# Shaping a minibinder against a Flavonifractor cyclic nucleotide-binding domain protein

The surface this binder covers is mostly helical, with exposed leucines, valines and alanines interspersed with arginines and small polar side chains. It belongs to a cyclic nucleotide-binding domain-containing protein from Flavonifractor, and the binder is a 75-residue miniprotein with four helices.

Target sequence: MERFQDPERLAALFARCRIPERLPWTAAYPWTLQYYEKGEYLCRLREPMESLYLLLEGGIQTSLTNAAGRTRLVATAQPGELVGGDVEVVLGNIQATTDQRAQEDGALCAALPLAEYREALCSDLGFLRYASRRLARIVVMNTFRATNDLLLPLENRLAAYLLSQAEDGWFHGTLTRTAETLSTSYRQLTRVMSRFAQAGYLRRTPEGWRLEEPDALQALAESVEPSRIL

Starting binder: MSPFGRFFIALAKLVASDKSDEEIKKILLKELKKFLKEMMKQEDDLKGTIENLKGIEEAFRIMGSPEAFMNWVFS

Predicted structure:
Amino acid sequence: MERFQDPERLAALFARCRIPERLPWTAAYPWTLQYYEKGEYLCRLREPMESLYLLLEGGIQTSLTNAAGRTRLVATAQPGELVGGDVEVVLGNIQATTDQRAQEDGALCAALPLAEYREALCSDLGFLRYASRRLARIVVMNTFRATNDLLLPLENRLAAYLLSQAEDGWFHGTLTRTAETLSTSYRQLTRVMSRFAQAGYLRRTPEGWRLEEPDALQALAESVEPSRIL
Amino acid sequence: MSPFGRFFIALAKLVASDKSDEEIKKILLKELKKFLKEMMKQEDDLKGTIENLKGIEEAFRIMGSPEAFMNWVFS
Repeated sequence: MERFQDPERLAALFARCRIPERLPWTAAYPWTLQYYEKGEYLCRLREPMESLYLLLEGGIQTSLTNAAGRTRLVATAQPGELVGGDVEVVLGNIQATTDQRAQEDGALCAALPLAEYREALCSDLGFLRYASRRLARIVVMNTFRATNDLLLPLENRLAAYLLSQAEDGWFHGTLTRTAETLSTSYRQLTRVMSRFAQAGYLRRTPEGWRLEEPDALQALAESVEPSRIL
Repeated sequence: MSPFGRFFIALAKLVASDKSDEEIKKILLKELKKFLKEMMKQEDDLKGTIENLKGIEEAFRIMGSPEAFMNWVFS
């Protein structure tokens, strides 16, 4: 982790993410820049939580490991989103409740120290409204994902996932992460991926997986899906 | 109703209310603390998932439409 003070760059990044318009409460606090390399942890479960984080560039993955050692992907943050510290602000003086890890492009964040600003944040209506929405969003998304995992066949869930993650018709995700997200084994996932390839819906290439028939995948995603959001 | 379902209903009521900023701050902090303590203990299962969906459905009704609630949550 690199920490640095660059007020001009911070202001430019806030403007690009539209932070002043979207999160006006942030203006009351002295944010500093922190850079995390690919795979580096911003915080780890049960370790001290030092800061509230806003993601400005790159990506952060949030995960939870239960007492049995099972790890579940909770969320993936995009630039302009609060990515950690809000639970710890509300509950106070606790260890981190999740793992927060920088993705492939690293993560450039605005950080605010909790030791100095927790009490102010707990009295800040703008922060409390935003934190409530953010946490509600996480639970809504996890509820819909759990519904799909319990009620829908893997083929339908995989089709919906591929469409949601594709960029210009290309799926670049890892099969390991995909299997974790879809609550299935690597073996079952690769079997369905192969079936889609044999059906002509996908094609494996050195660049990744090409979605050859997005309309067919969309039909699978919609045939048994009750949700208005995925 | 699950604790997560109660959280969704409480949020929908606050968004739809005309309460003062001071009242909203007190209620939000209380409800957030309650929700987070329960979230740290919650395991995903079919019963809990159904209870969460019921809470989301009631939040849609309180706010007048699914779009109103979902737009607020994802804004």

Every structure and binding outcome here is a computed prediction, not a measurement. Each round mutates the incumbent, meaning the best design so far, and is compared with it. All mutations are in the binder.

## Helix 2 and the binder's C-terminal end

Round 1 makes L32R, and predicted affinity falls sharply. The original leucine, on helix 2, rests against target V90 and S132, whereas the arginine variant cannot be placed reliably on the target. A long, charged side chain probably fits poorly in this largely nonpolar spot.

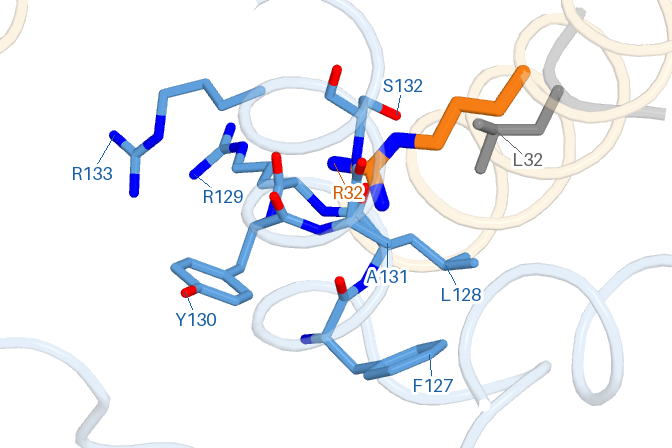
L32R overlaid on the earlier design's pose near target L128, A131 and S132, with the old side chain gray, the new one orange and target residues blue. Each close-up shows one of several predicted models, with close polar atoms joined by dashes; the discussion ignores those that don't recur across predictions.

In round 2, V73W is expected to give a weaker binder. Valine, at the end of helix 4, lies against target R137. Tryptophan may be too bulky there, but the variant's binding position is uncertain, so no specific clash can be blamed.

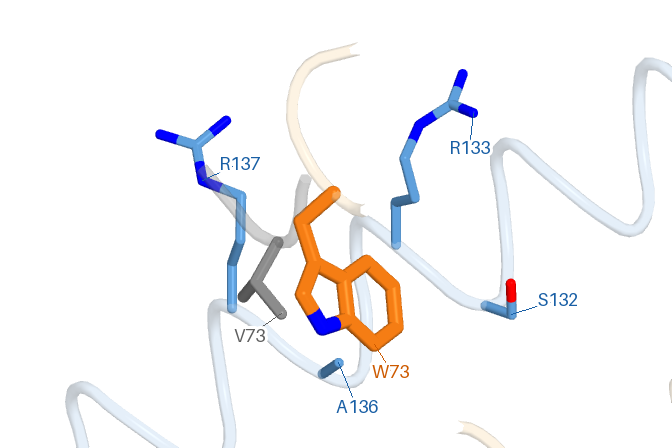
V73W beside target R133, A136 and R137.

Round 3 tries L32D, which scores below the incumbent. Aspartate still meets target V90 and S132, adds a hydrogen bond to that serine and reaches target L135, while the binder shifts. The new bond likely fails to repay the cost of stripping water from a carboxylate. With both charged replacements disfavored, the site appears to prefer a hydrophobic residue, and leucine stays.

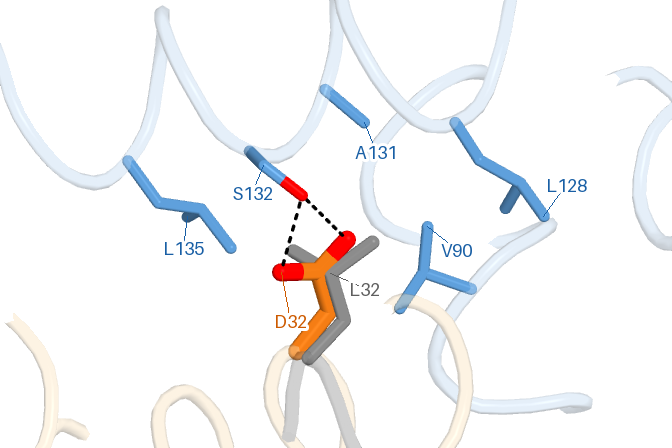
L32D among target V90, S132 and L135.

K37V, in round 4, leaves predicted affinity about the same. Lysine and valine alike only graze target L91 from helix 2, so the interface has little to gain or lose.

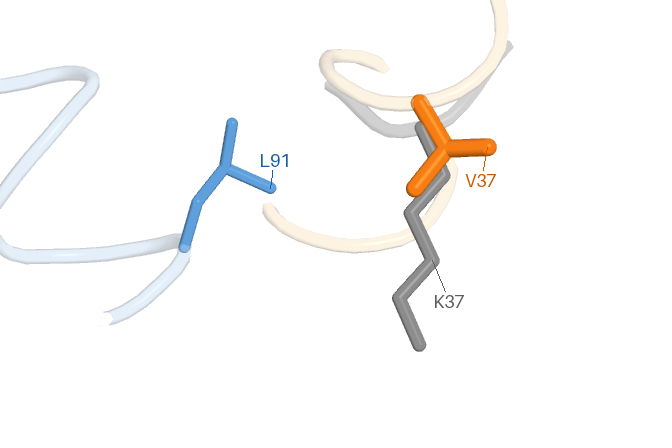
K37V next to target L91.

Round 5 tests K37Y, and it scores level with the incumbent. The aromatic ring makes fuller contact with target L91 than lysine does, but that extra packing brings no evident benefit. Lysine remains.

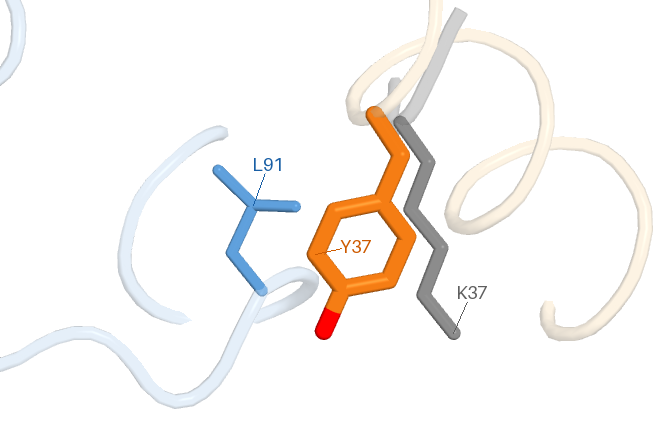
K37Y with target L91.

With L28I in round 6, the calculation shows no real preference. Either isomer sits against target L128 and R129, while binder I24, one turn away on helix 2, trades target L125 for R129. Similar size and hydrophobicity probably explain the tie, and leucine is retained.

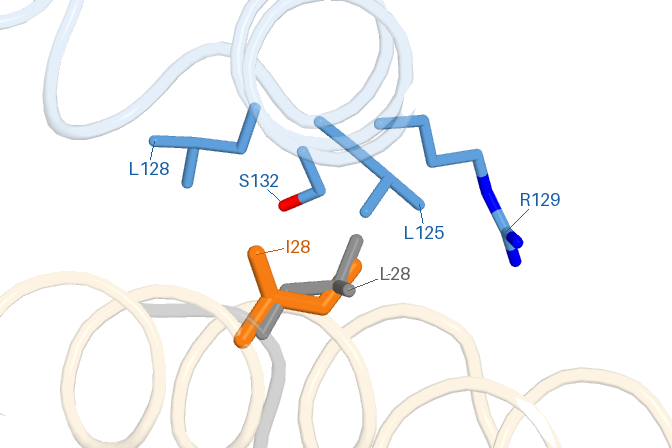
L28I near target L125, L128 and R129.

## Around the starts of helices 2, 3 and 4

Round 7 introduces T49I, with essentially no change in predicted affinity. Threonine, in the loop before helix 3, contacts target A146 and T147. Isoleucine keeps both and extends to target L150, suggesting that neither the hydroxyl nor the added reach matters much. The mutation is set aside.

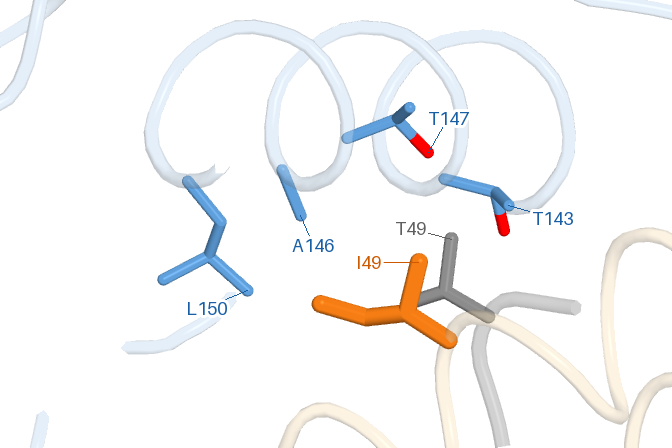
T49I alongside target A146, T147 and L150.

D21L, in round 8, is disfavored by the calculation. Aspartate, early in helix 2, lies against target L125, and the leucine variant has no dependable binding position. Pairing two leucines sounds attractive, but aspartate may help stabilize the helix's N-terminal end or complement nearby target R129. The contacts alone do not settle the cause.

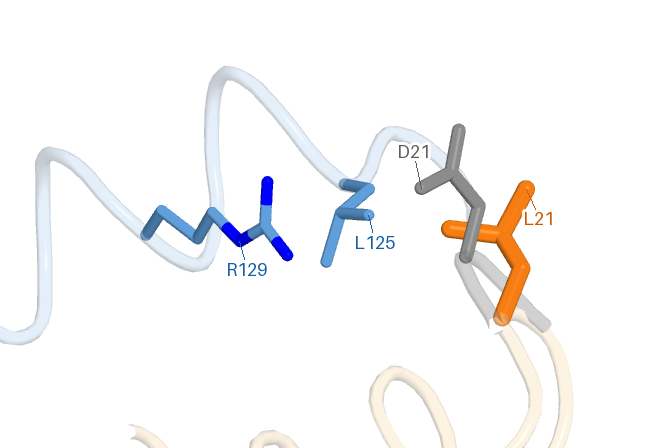
D21L near target L125 and R129.

Round 9 makes I50P, and predicted affinity rises by a large margin. Isoleucine has no consistent target contact and proline merely brushes target T147, so direct packing hardly explains the gain. Position 50 begins helix 3, and proline is often comfortable in a helix's first turn, where its missing amide hydrogen costs little. It may fix the backbone in a shape that presents the helix and preceding loop well. This variant becomes the incumbent.

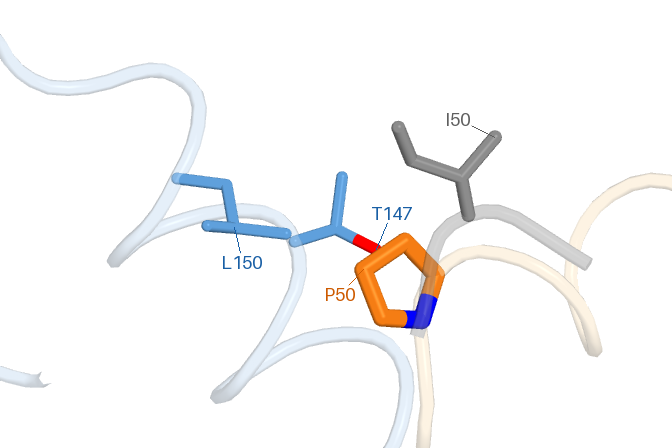
I50P beside target T147 and L150.

In round 10, P66K scores above the I50P incumbent. Proline at this helix 4 position makes no lasting contact with the target, while lysine lightly touches target L151 and L152. Elsewhere, binder L11 gains contact with target S132. Releasing proline's backbone constraint may let the helices settle differently, though the contacts are thin evidence. P66K is carried forward with I50P.

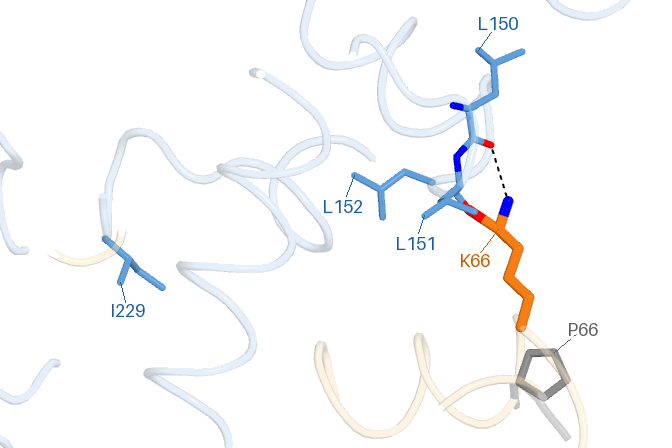
P66K near target L150, L151, L152 and I229.

## The hydrophobic face and its flanking loop

Round 11 combines L36I and W72L, and predicted affinity holds steady. On helix 2, isoleucine preserves leucine's contacts with target V87, V90, L91 and L135. On helix 4, leucine loses tryptophan's packing against target R133 but keeps the backbone hydrogen bond to it.

Elsewhere, the salt bridge to target R72 passes from binder D44 to D45, and binder I56 gains target V140 and F144. Binder L11 and P50 lose touch with target S132 and T147, respectively. Gains and losses may cancel, but the two mutations cannot be judged separately, and neither is kept.

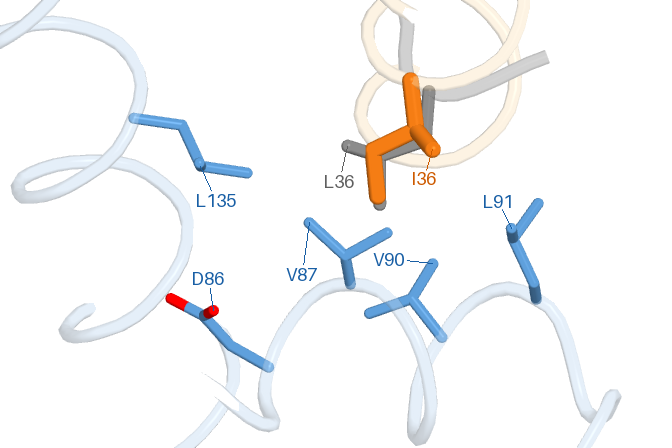
L36I among target V87, V90, L91 and L135.

D45F, in round 12, is neither favored nor disfavored. The loop aspartate has no regular partner on the target, whereas phenylalanine reaches target T97. Binder D21 gains a salt bridge to target R129, but binder K25 loses its hydrogen bond to the backbone of target S123, and binder F35 leaves target L135. This looks like an even exchange, and the incumbent stands.

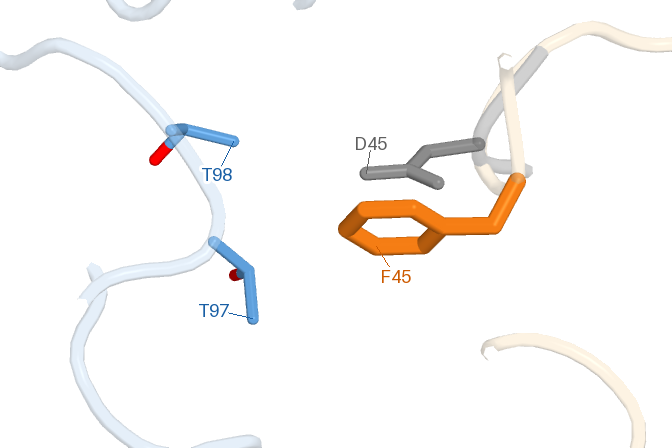
D45F by target T97 and T98.

Round 13 pairs F8L with L46A and scores about the same as the incumbent. On helix 1, leucine retains phenylalanine's contacts with target A136 and V139 but no longer reaches V140. In the loop, alanine gives up leucine's packing against target I138 and V139, along with a backbone hydrogen bond to target N142.

Binder F7, K33 and T49 gain contacts with target L135, V90 and A146, respectively, while binder D44, P50 and S75 lose their links to target R72, T147 and R133. The interface seems to absorb the smaller side chains by redistributing contacts. The pair is not adopted.

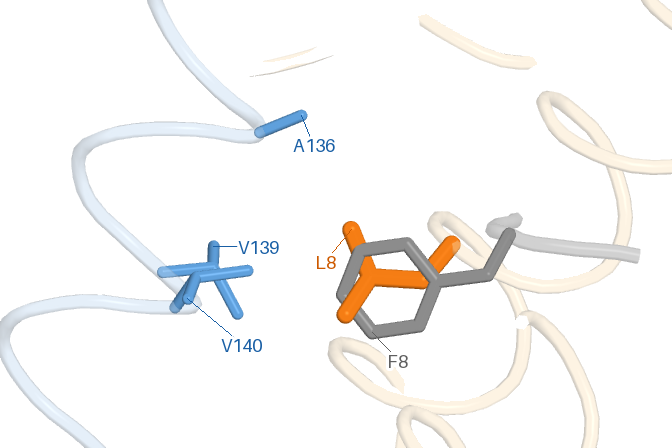
F8L facing target A136, V139 and V140.

Predicted affinity hardly moves with K37M in round 14. Lysine already rests on target L91 in this incumbent, and methionine does the same, so lysine stays. Together with the valine and tyrosine results, this suggests a permissive position.

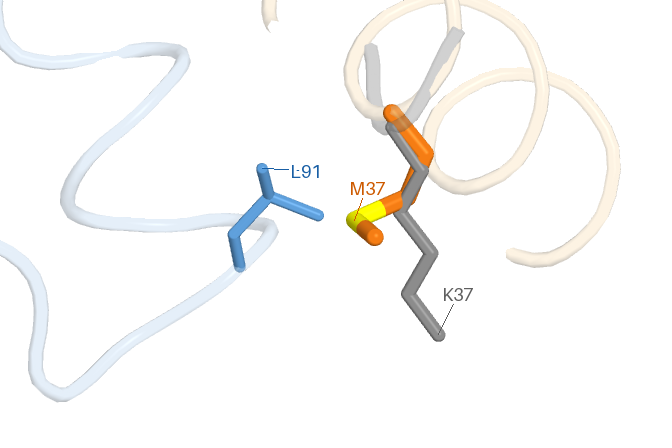
K37M beside target L91.

Round 15 makes F4E and F8L together, and the variant is expected to be a stronger binder. Both sit on helix 1. Glutamate maintains phenylalanine's contact with target V139, presumably through its methylene groups, while L8 again holds target A136 and V139 and gives up V140. Binder F7, K33 and I56 gain target L135, V90 and V140, respectively, and binder P50 loses target T147.

Removing two bulky rings may help neighboring side chains settle against the target, with glutamate's charge left in water. Neither mutation is tested alone, and F8L has a different partner in round 13, so the credit belongs to the pair. Both are kept.

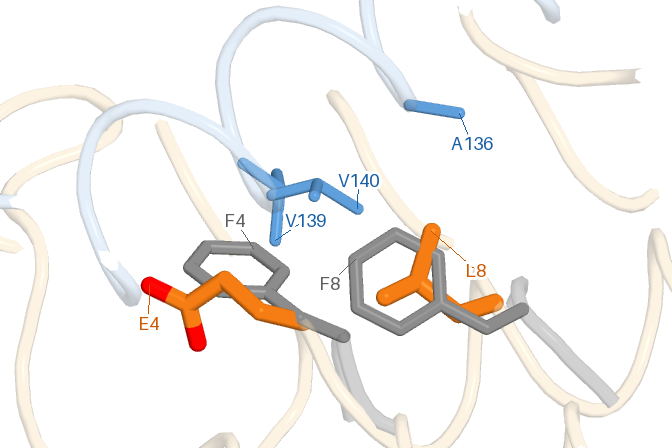
F4E and F8L opposite target A136, V139 and V140.

## The interface as a whole

The best design overall carries F4E, F8L, I50P and P66K. Its predicted affinity is far above that of the start, and its interface is modeled with confidence.

Final binder: MSPEGRFLIALAKLVASDKSDEEIKKILLKELKKFLKEMMKQEDDLKGTPENLKGIEEAFRIMGSKEAFMNWVFS

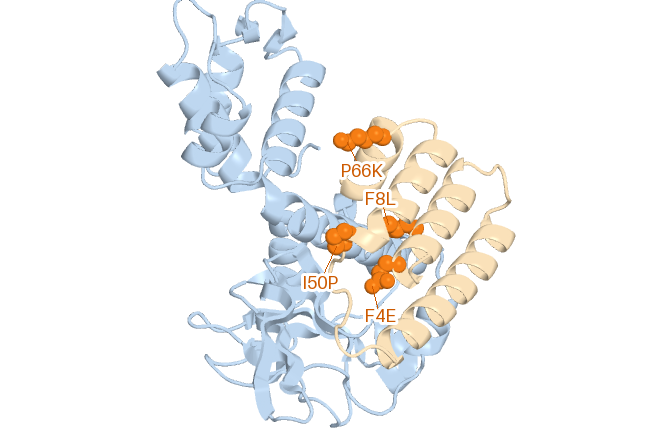
The whole final complex, with the target pale blue, the binder pale orange and side chains that differ from the start as orange spheres.

For this target, the predictions favor a broad hydrophobic face. On binder helix 2, aliphatic L28, L29, L32 and L36 cover the patch around target V90, L91, L128 and L135. Helix 1 adds F7, L8 and L11 along target S132 to V139, and does not need aromatic rings at positions 4 and 8. Binder L53, I56, F69, M70 and F74 supply nonpolar packing around target V140 and F144, although these five are not tested by mutation.

Polar contacts border that face in the favored model. Binder D44 pairs with target R72, and binder K25, N52 and S75 form hydrogen bonds to target S123, T143 and R133, respectively. Away from the main contacts, the calculation prefers proline at the start of helix 3 and lysine over proline at binder position 66.

The predictions argue against a charge at binder position 32, tryptophan in place of the compact V73, and leucine in place of the acidic D21. They offer no reward for extra hydrophobic contact at binder positions 37, 45 or 49, so those can stay polar.